The target is the anti-sigma F factor antagonist from Bacillota.

Target sequence: MLLETEKVDNSLIVKIKGELDLLTAETFRNLVERAITAEKAQHLILDLEHVDFIDSSGLGVILGRYRRIREQGGNMAIVGVKPHVKRVLELAGILGIVKVYHQTEQALQEVN

Starting nanobody, numbered sequentially along the chain: QVQLQESGGGLEQPGGSLRLSCATSGVGFTFRFMGWYRQAPGKQRELVATFFSGDFEIYADFVEGRFTISRDNAKNTVYLQMNGLRPEDTAVYYCHAYAAPRGSREAGDYWGQGTQVTVSS

The two are predicted to dock like this:
């Protein structure tokens, strides 16, 4: 799993390459938390364009990042999700609390 | 194969309580998450609550803190505790599982037969 981060205004954009699963969830959580803290980001955008698979641990860590961001008064969004991953997010109920956008620029406008 | 069997539905008064149960079996399957959906006559099936590993839970907005999803791992059973029942909660409640054969990434949706909850006016 590779993470790339970029801060735009008060938002942290996190691009994930690989899987979000039992093997990667804790590393993802720790790296994202360090980046939020280091960049003093208020909002979080997850770019899932290169994520082909999410299991229960991956879903849990996404929800955990959502709750973490909400606790500081920020907003969270998801971009670039593939259809089968979007289906899983929908069935899990995550799309009822985190909005999905096609483009990063739209997500940046909506979280601010 | 995955099998889900709901129980605990019935007739209740407004403000009353019911506890739904979903007995699960799936030798050779990994359950990624489970939840409860409901379907009132003439409406689409809608999510009520979802339960993930690590004790993560999501509730639909209409739940408004009245329902609690939980799991008893020893009994392989998922529950929905329903308090403060309202006539608009009247629906067939379905247990749902998103599960895959062990070692596989290919998961599918599994549904129980449903249990009727009726809240009188």
């Amino acid at each position: 799993m590779l993470l790339e981060t970029e801060k735009v205004d008060n938002s942290l954009i996190v691009k994930i390459k690989g899987e979000l699963d039992l093997l990667t969830a804790e590393t993802f959580r720790n790296l994202v938390e360090r980046a939020i803290t280091a960049e003093k980001a208020q909002h979080l955008i997850l770019d899932l364009e290169h994520v082909d698979f999410i299991d229960s641990s991956g879903l849990g860590v996404i929800l955990g990042r959502y709750r973490r961001i909400r606790e500081q008064g920020g907003n969270m969004a998801i971009v670039g999700v593939k259809p089968h991953v979007k289906r899983v997010l929908e069935l899990a109920g995550i799309l009822g609390i985190v909005k999905v956008y096609h483009q990063t620029e739209q997500a940046l406008q909506e979280v601010n | 194969q995955v099998q889900l069997q709901e129980s605990g539905g019935g007739l209740e008064q407004p403000g009353g309580s019911l506890r739904l149960s979903c007995a699960t079996s799936g030798v050779g399957f990994t359950f990624r998450f489970m939840g409860w959906y409901r379907q009132a006559p003439g409406k689409q099936r809608e999510l009520v609550a979802t339960f993930f590993s690590g004790d993560f839970e999501i509730y639909a907005d209409f739940v408004e803190g009245r329902f609690t999803i939980s799991r008893d791992n020893a009994k392989n059973t998922v529950y929905l505790q329903m308090n403060g029942l309202r006539p608009e909660d009247t629906a067939v409640y379905y247990c749902h599982a998103y599960a895959a054969p062990r070692g596989s990434r290919e998961a599918g949706d599994y549904w129980g037969q449903g249990t009727q909850v009726t809240v009188s006016s």

Every structure and every effect on binding described here is computed, not measured.

With the starting nanobody as the template, F52→L/S53→A/F56→I is predicted to bind far more weakly. In the template's CDR2, F52 rests against target L59, A92 and I94, S53 hydrogen-bonds to target S56, and F56 covers target G60 and L63. The edits remove two rings and a hydroxyl at once. The model cannot place the variant reliably, and no single edit can be blamed.

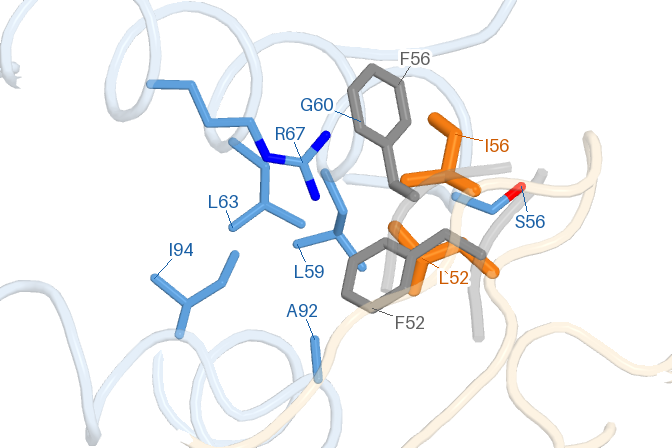
Binder F52→L and F56→I, with old side chains in gray, new ones in orange, and target residues including L59, L63 and I94 in blue. In every panel, a dashed line is a polar contact in that particular model; the discussion ignores those that don't recur across predictions.

F33→K/S53→P/Y98→T is strongly disfavored by the calculation. Binder F33 in CDR1 normally touches target L59, L91 and A92, while Y98 in CDR3 meets target V88 and L91. No dependable complex emerges. A charge on a nonpolar patch, a shorter side chain at 98, or proline's inability to donate a hydrogen bond could each contribute.

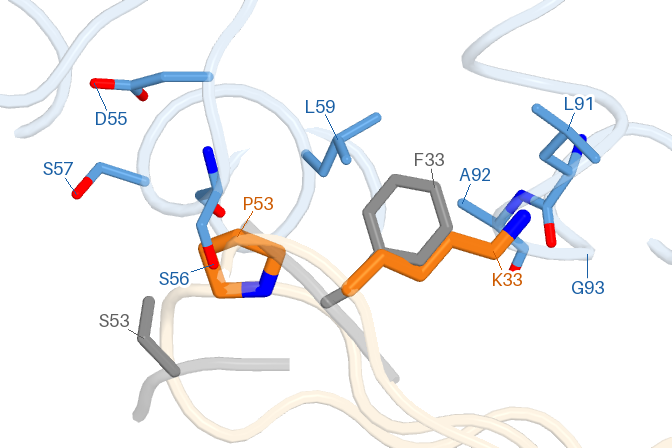
Binder F33→K and S53→P, overlaid on the template's pose near target S56, L59 and L91.

F33→W alone makes the nanobody much less likely to bind, by the model. Tryptophan is still aromatic, so the trouble may be fitting a larger ring against target L59, L91 and A92, though the pose is too uncertain to confirm that.

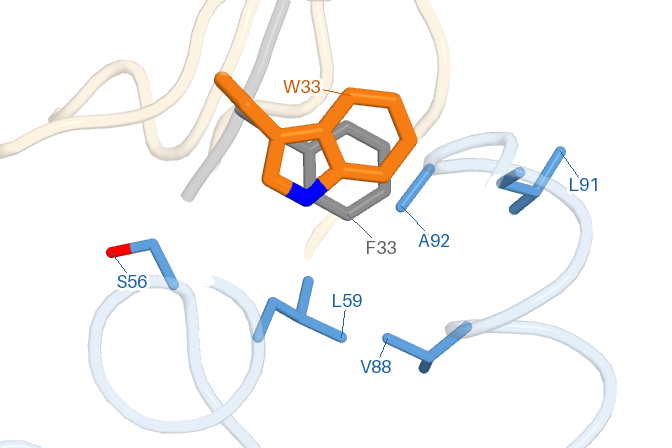
Binder F33→W beside target L59, L91 and A92.

F52→I is predicted to bind more tightly and becomes the template. Isoleucine keeps the contact with target L59, gives up A92 and I94, and reaches S56. Binder F56 now leans on target R67, while backbone hydrogen bonds from binder R32 to target S56 and from binder E57 to target R67 disappear. A compact, branched hydrocarbon may fit here better than a ring, but these mixed changes do not clearly explain the gain.

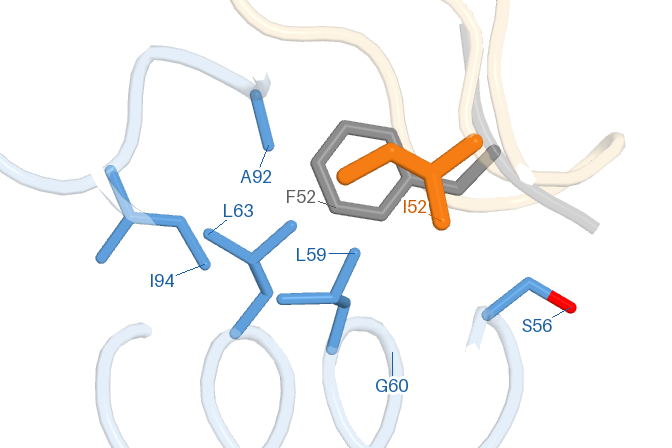
Binder F52→I among target S56, L59, A92 and I94.

The calculation heavily disfavors F56→L/Y98→T/R105→Y. In the template, binder F56 spans target G60, L63, G64 and R67, binder Y98 covers target V88 and L91, and binder R105 forms a salt bridge with target E19 while touching F53. Three parts of the interface change together and the variant finds no convincing placement, so their effects cannot be separated.

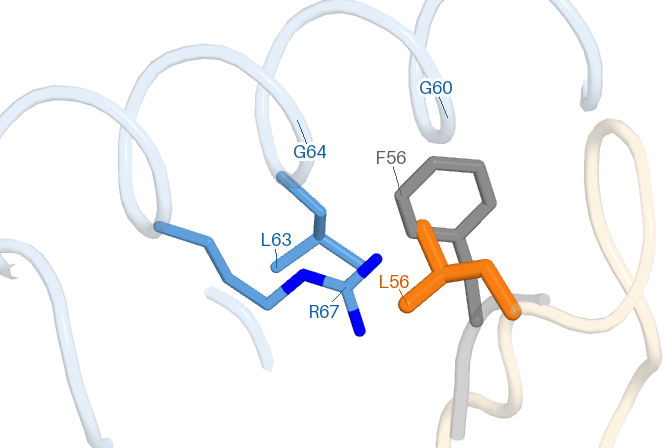
Binder F56→L facing target G60, L63, G64 and R67.

R32→Q is more likely to bind, by the model, and is carried forward. This CDR1 arginine lies against target F53 and D55. Glutamine stays beside D55 and hydrogen-bonds to both the backbone and the side chain of target S56, suggesting that a shorter, neutral amide suits this polar spot. CDR3 also rearranges: binder R102 takes over target E19 and F53 from binder R105 and adds a salt bridge to target D21.

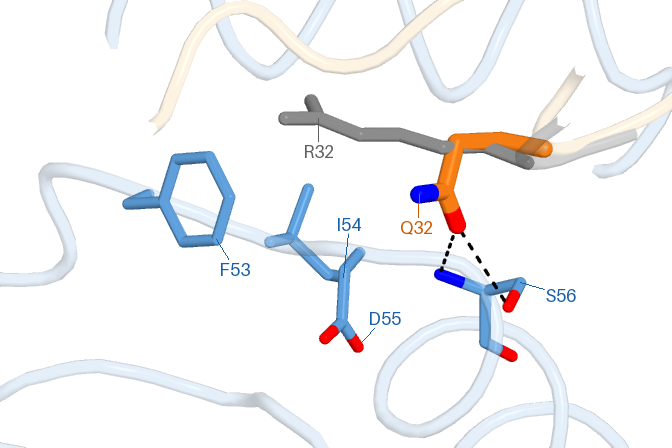
Binder R32→Q next to target F53, D55 and S56.

With F33→L, predicted binding is much weaker. Leucine still meets target L91 and A92 but no longer reaches L59. Hydrogen bonds from binder Q32, Y37 and T50 to the target backbone at S56, L91 and A92, respectively, also vanish. New contacts from binder I52 to target L63 and A92 do not compensate. The ring may help hold its polar neighbors in register.

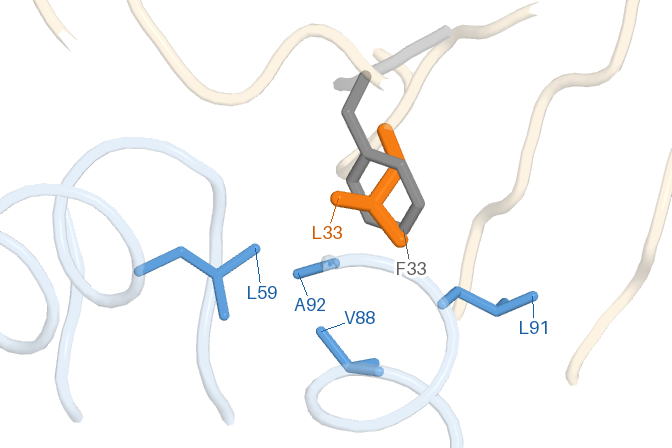
Binder F33→L with target L59, V88, L91 and A92.

P101→G leaves predicted binding essentially unchanged, so the template keeps proline. This CDR3 residue has no persistent target partner, and glycine only grazes target F53, consistent with a position that contributes little directly.

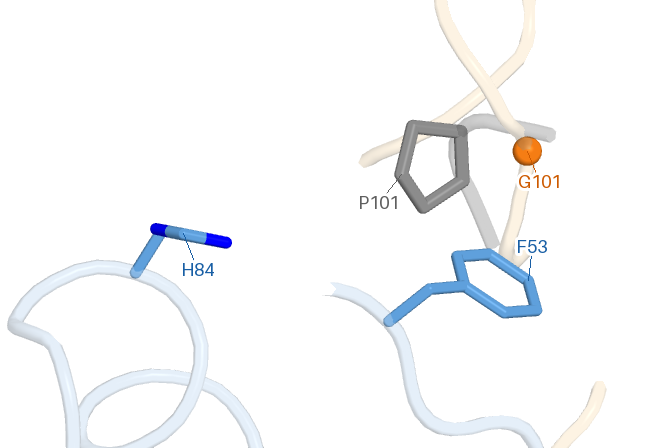
Binder P101→G near target F53 and H84.

Q32→R/F33→L/I52→Y is far less likely to bind, by the model, and has no trustworthy pose. It removes the amide that bonds to target S56, repeats the leucine edit, and puts a bulky ring where isoleucine meets target S56 and L59. F33→L is damaging enough alone that this says little about tyrosine at 52.

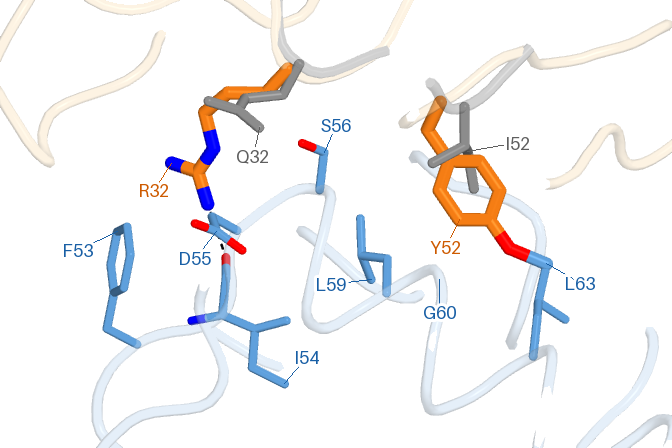
Binder I52→Y and Q32→R around target F53, D55, S56 and L59.

The calculation is indifferent to T30→I, which is not kept. Neither side chain at this CDR1 position makes lasting contact with the target, so the added hydrophobic surface apparently has nothing to cover.

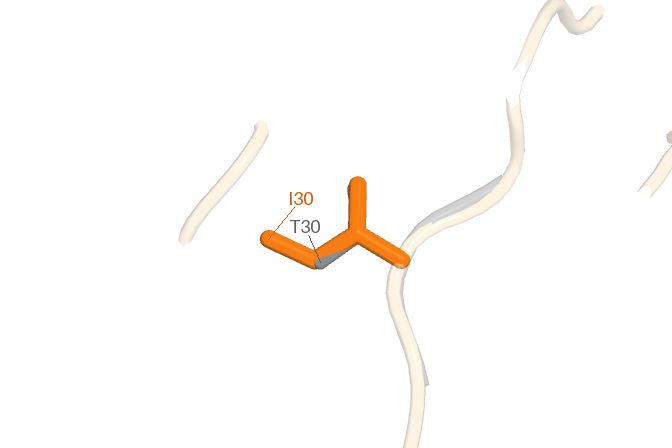
Binder T30→I, with no target residue close enough to draw.

F33→D is predicted to bind far more weakly. A short carboxylate replaces the ring that sits on target L59, L91 and A92, and the model settles on no clear complex. Burying a charge on this nonpolar surface probably costs hydration without offering a countercharge.

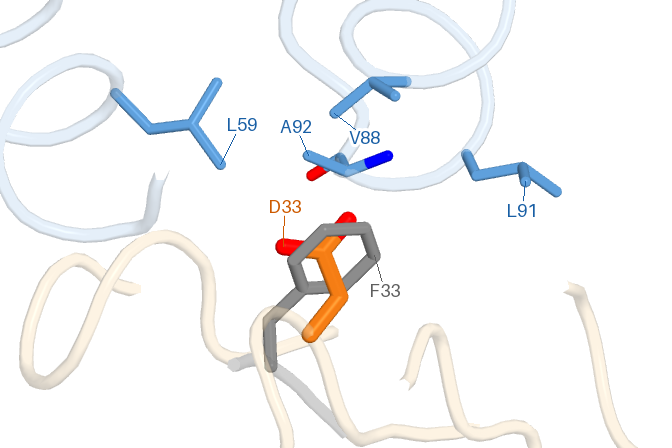
Binder F33→D, superimposed on the template's pose by target L59, L91 and A92.

By the model, I58→F sharply lowers the likelihood of binding. The CDR2 isoleucine nestles against target L63, G93 and I94. Phenylalanine is also hydrophobic, so excess size or the wrong shape is the likely problem, although there is no reliable structure to check.

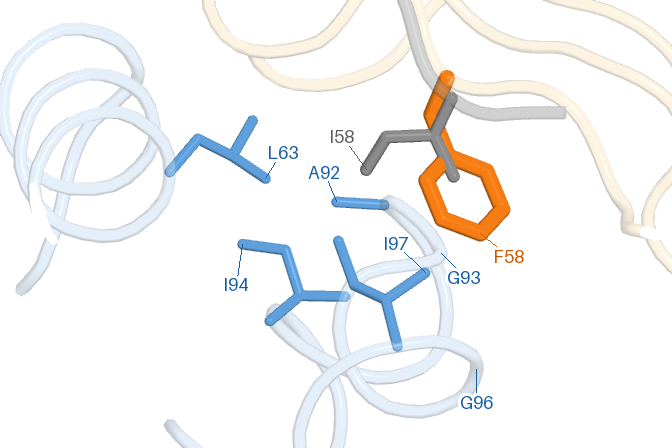
Binder I58→F, laid onto the template's pose beside target L63, G93 and I94.

I58→V is predicted to bind about as well as the template, which stays as it is. Valine, one carbon smaller, keeps target L63 and G93 but loses I94. That contact seems dispensable, and the position appears to accept trimming more readily than enlargement.

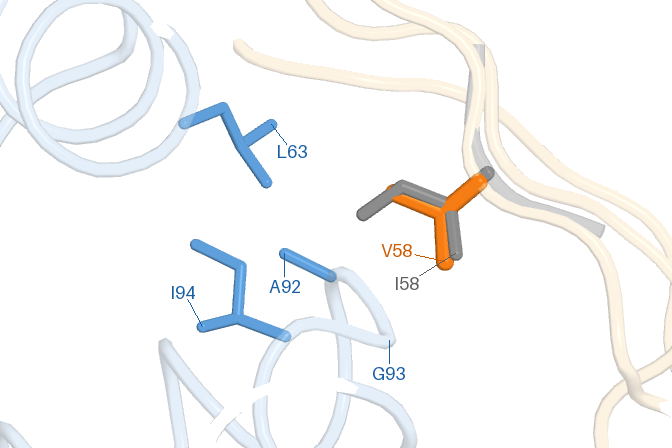
Binder I58→V alongside target L63, G93 and I94.

I52→T/P101→I/R102→S is disfavored by the calculation. Threonine gives up isoleucine's hold on target S56 and L59 and merely brushes L63 and A92, while binder I101 finds no stable partner. Serine at 102 loses the salt bridges to target E19 and D21 and the contact with F53, although binder R105 returns to E19 and F53. Poorer packing or lost charge pairing could each be responsible.

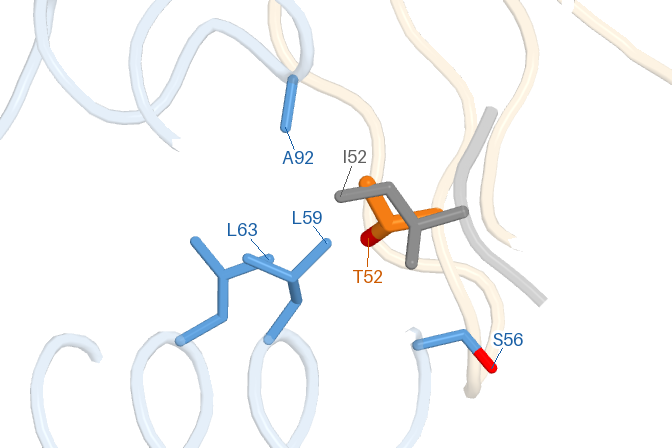
Binder I52→T amid target S56, L59, L63 and A92.

For F33→V, the model predicts much weaker binding. Of the ring's target partners, valine reaches only L91. Binder Q32, Y37 and T50 lose their hydrogen bonds to the target backbone, as with leucine. Binder I52 picks up target A92 and binder Y98 picks up target R87, but these additions seem a poor substitute.

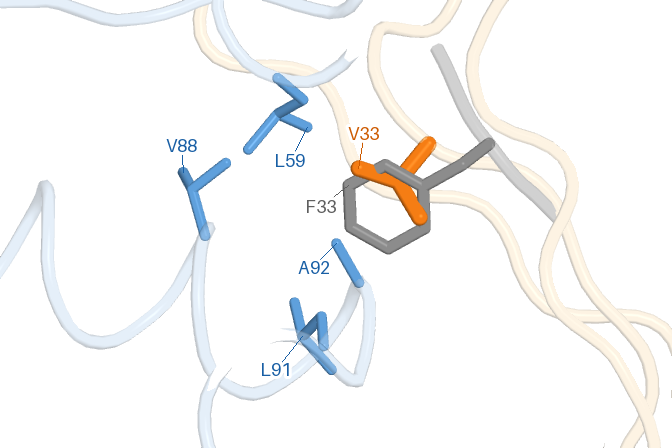
Binder F33→V opposite target L59, V88, L91 and A92.

F56→D/E57→T/I58→V is favored by the calculation and becomes the template. Aspartate gives up target G60, keeps L63, and forms a salt bridge with R67, which the ring only rested against. Binder T57 makes a backbone hydrogen bond to that same arginine, which glutamate scarcely reached. Binder V58 holds target L63 and G93, while binder R102 slips off target F53. Since I58→V alone is neutral, better pairing with R67 is a plausible explanation, but neither of the other edits is tested separately.

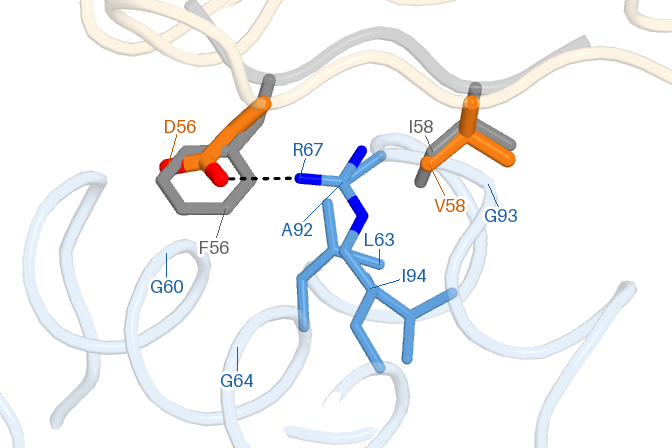
Binder I58→V and F56→D with target L63, R67, G93 and I94.

On this template, F33→L is again predicted to bind far more weakly. This time leucine touches target L59, V88, L91 and A92, so simply reaching the patch is apparently not enough. Binder I52 trades target S56 for A92, and binder T50 loses its hydrogen bond to the A92 backbone. That bond also breaks in the earlier single leucine and valine variants, suggesting that the flat ring supports the local geometry.

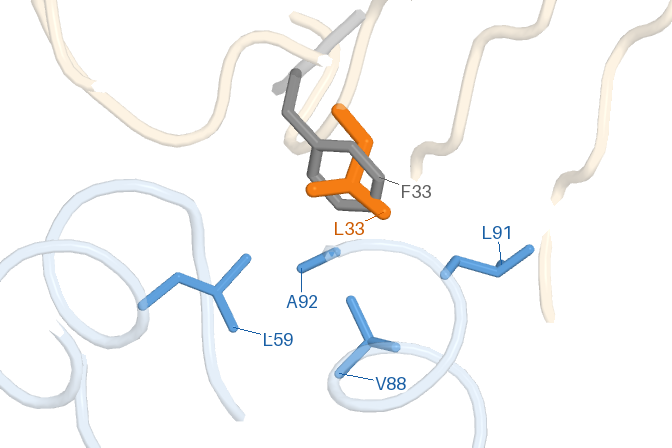
Binder F33→L set against target L59, V88, L91 and A92.

F33→A is much less likely to bind, by the model. A methyl group would leave most of the ring's space over target L59, L91 and A92 empty, which may be why no well-defined complex results.

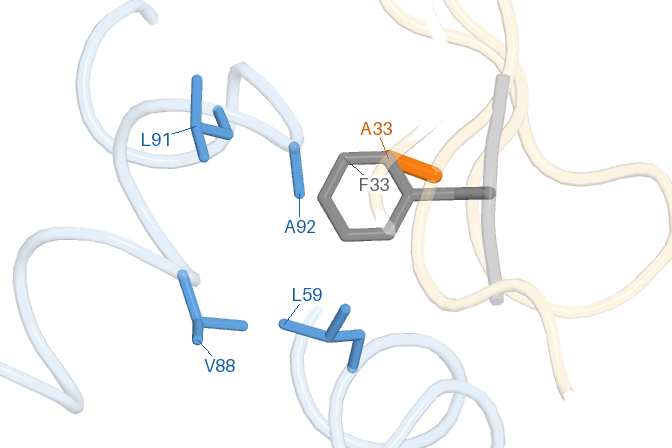
Binder F33→A across from target L59, L91 and A92.

The calculation strongly disfavors Y98→A. The edit removes the CDR3 ring covering target V88 and L91, and the nanobody's placement becomes uncertain. As a single edit, it shows that this tyrosine matters to the prediction in its own right, probably by burying that nonpolar stretch of helix.

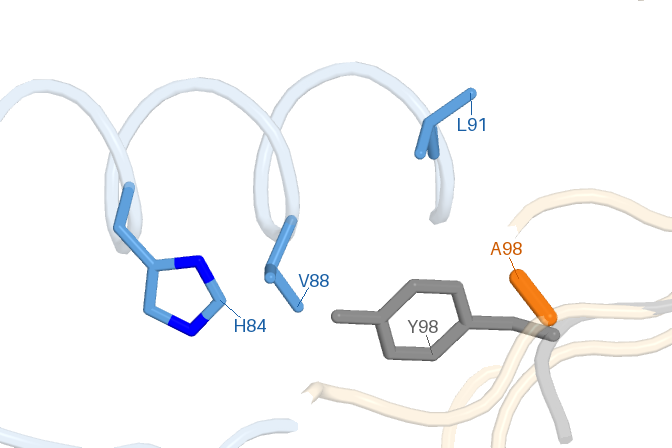
Binder Y98→A, placed on the template's pose near target H84, V88 and L91.

The best design overall carries R32→Q/F52→I/F56→D/E57→T/I58→V. It is predicted to bind far more tightly than the starting nanobody, and its interface is modelled with confidence.

Final sequence: QVQLQESGGGLEQPGGSLRLSCATSGVGFTFQFMGWYRQAPGKQRELVATFISGDDTVYADFVEGRFTISRDNAKNTVYLQMNGLRPEDTAVYYCHAYAAPRGSREAGDYWGQGTQVTVSS

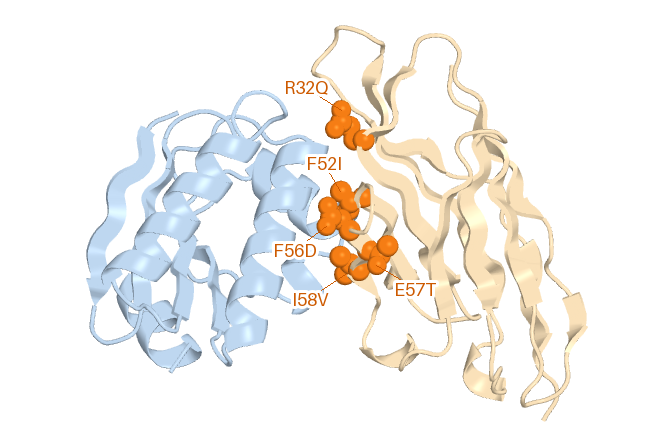
The whole final complex, with the target in pale blue, the binder in pale orange, and side chains that differ from the start as orange spheres.

Against this target, the predictions favor aromatic cover for the helical patch formed by target L59, V88, L91 and A92. Keep binder F33, where every replacement tried is strongly disfavored, and binder Y98. Preserve the hydrogen bonds from framework Y37 and T50 to the target backbone as well. In CDR2, the model prefers compact, branched hydrophobic side chains: isoleucine at 52 against target S56 and L59, and isoleucine or valine at 58 against target L63 and G93.

Around that core, the predictions favor matched polar partners. Binder Q32 hydrogen-bonds to target S56, and binder D56 and T57, tested only as part of a set, engage target R67. The final model also pairs binder R105 with target E19 and binder D109 with target R87, though no variant isolates either. Avoid changing the size, shape or charge of binder F33, putting phenylalanine at 58, or truncating Y98, and expect little from edits like T30→I or P101→G that hardly reach the target.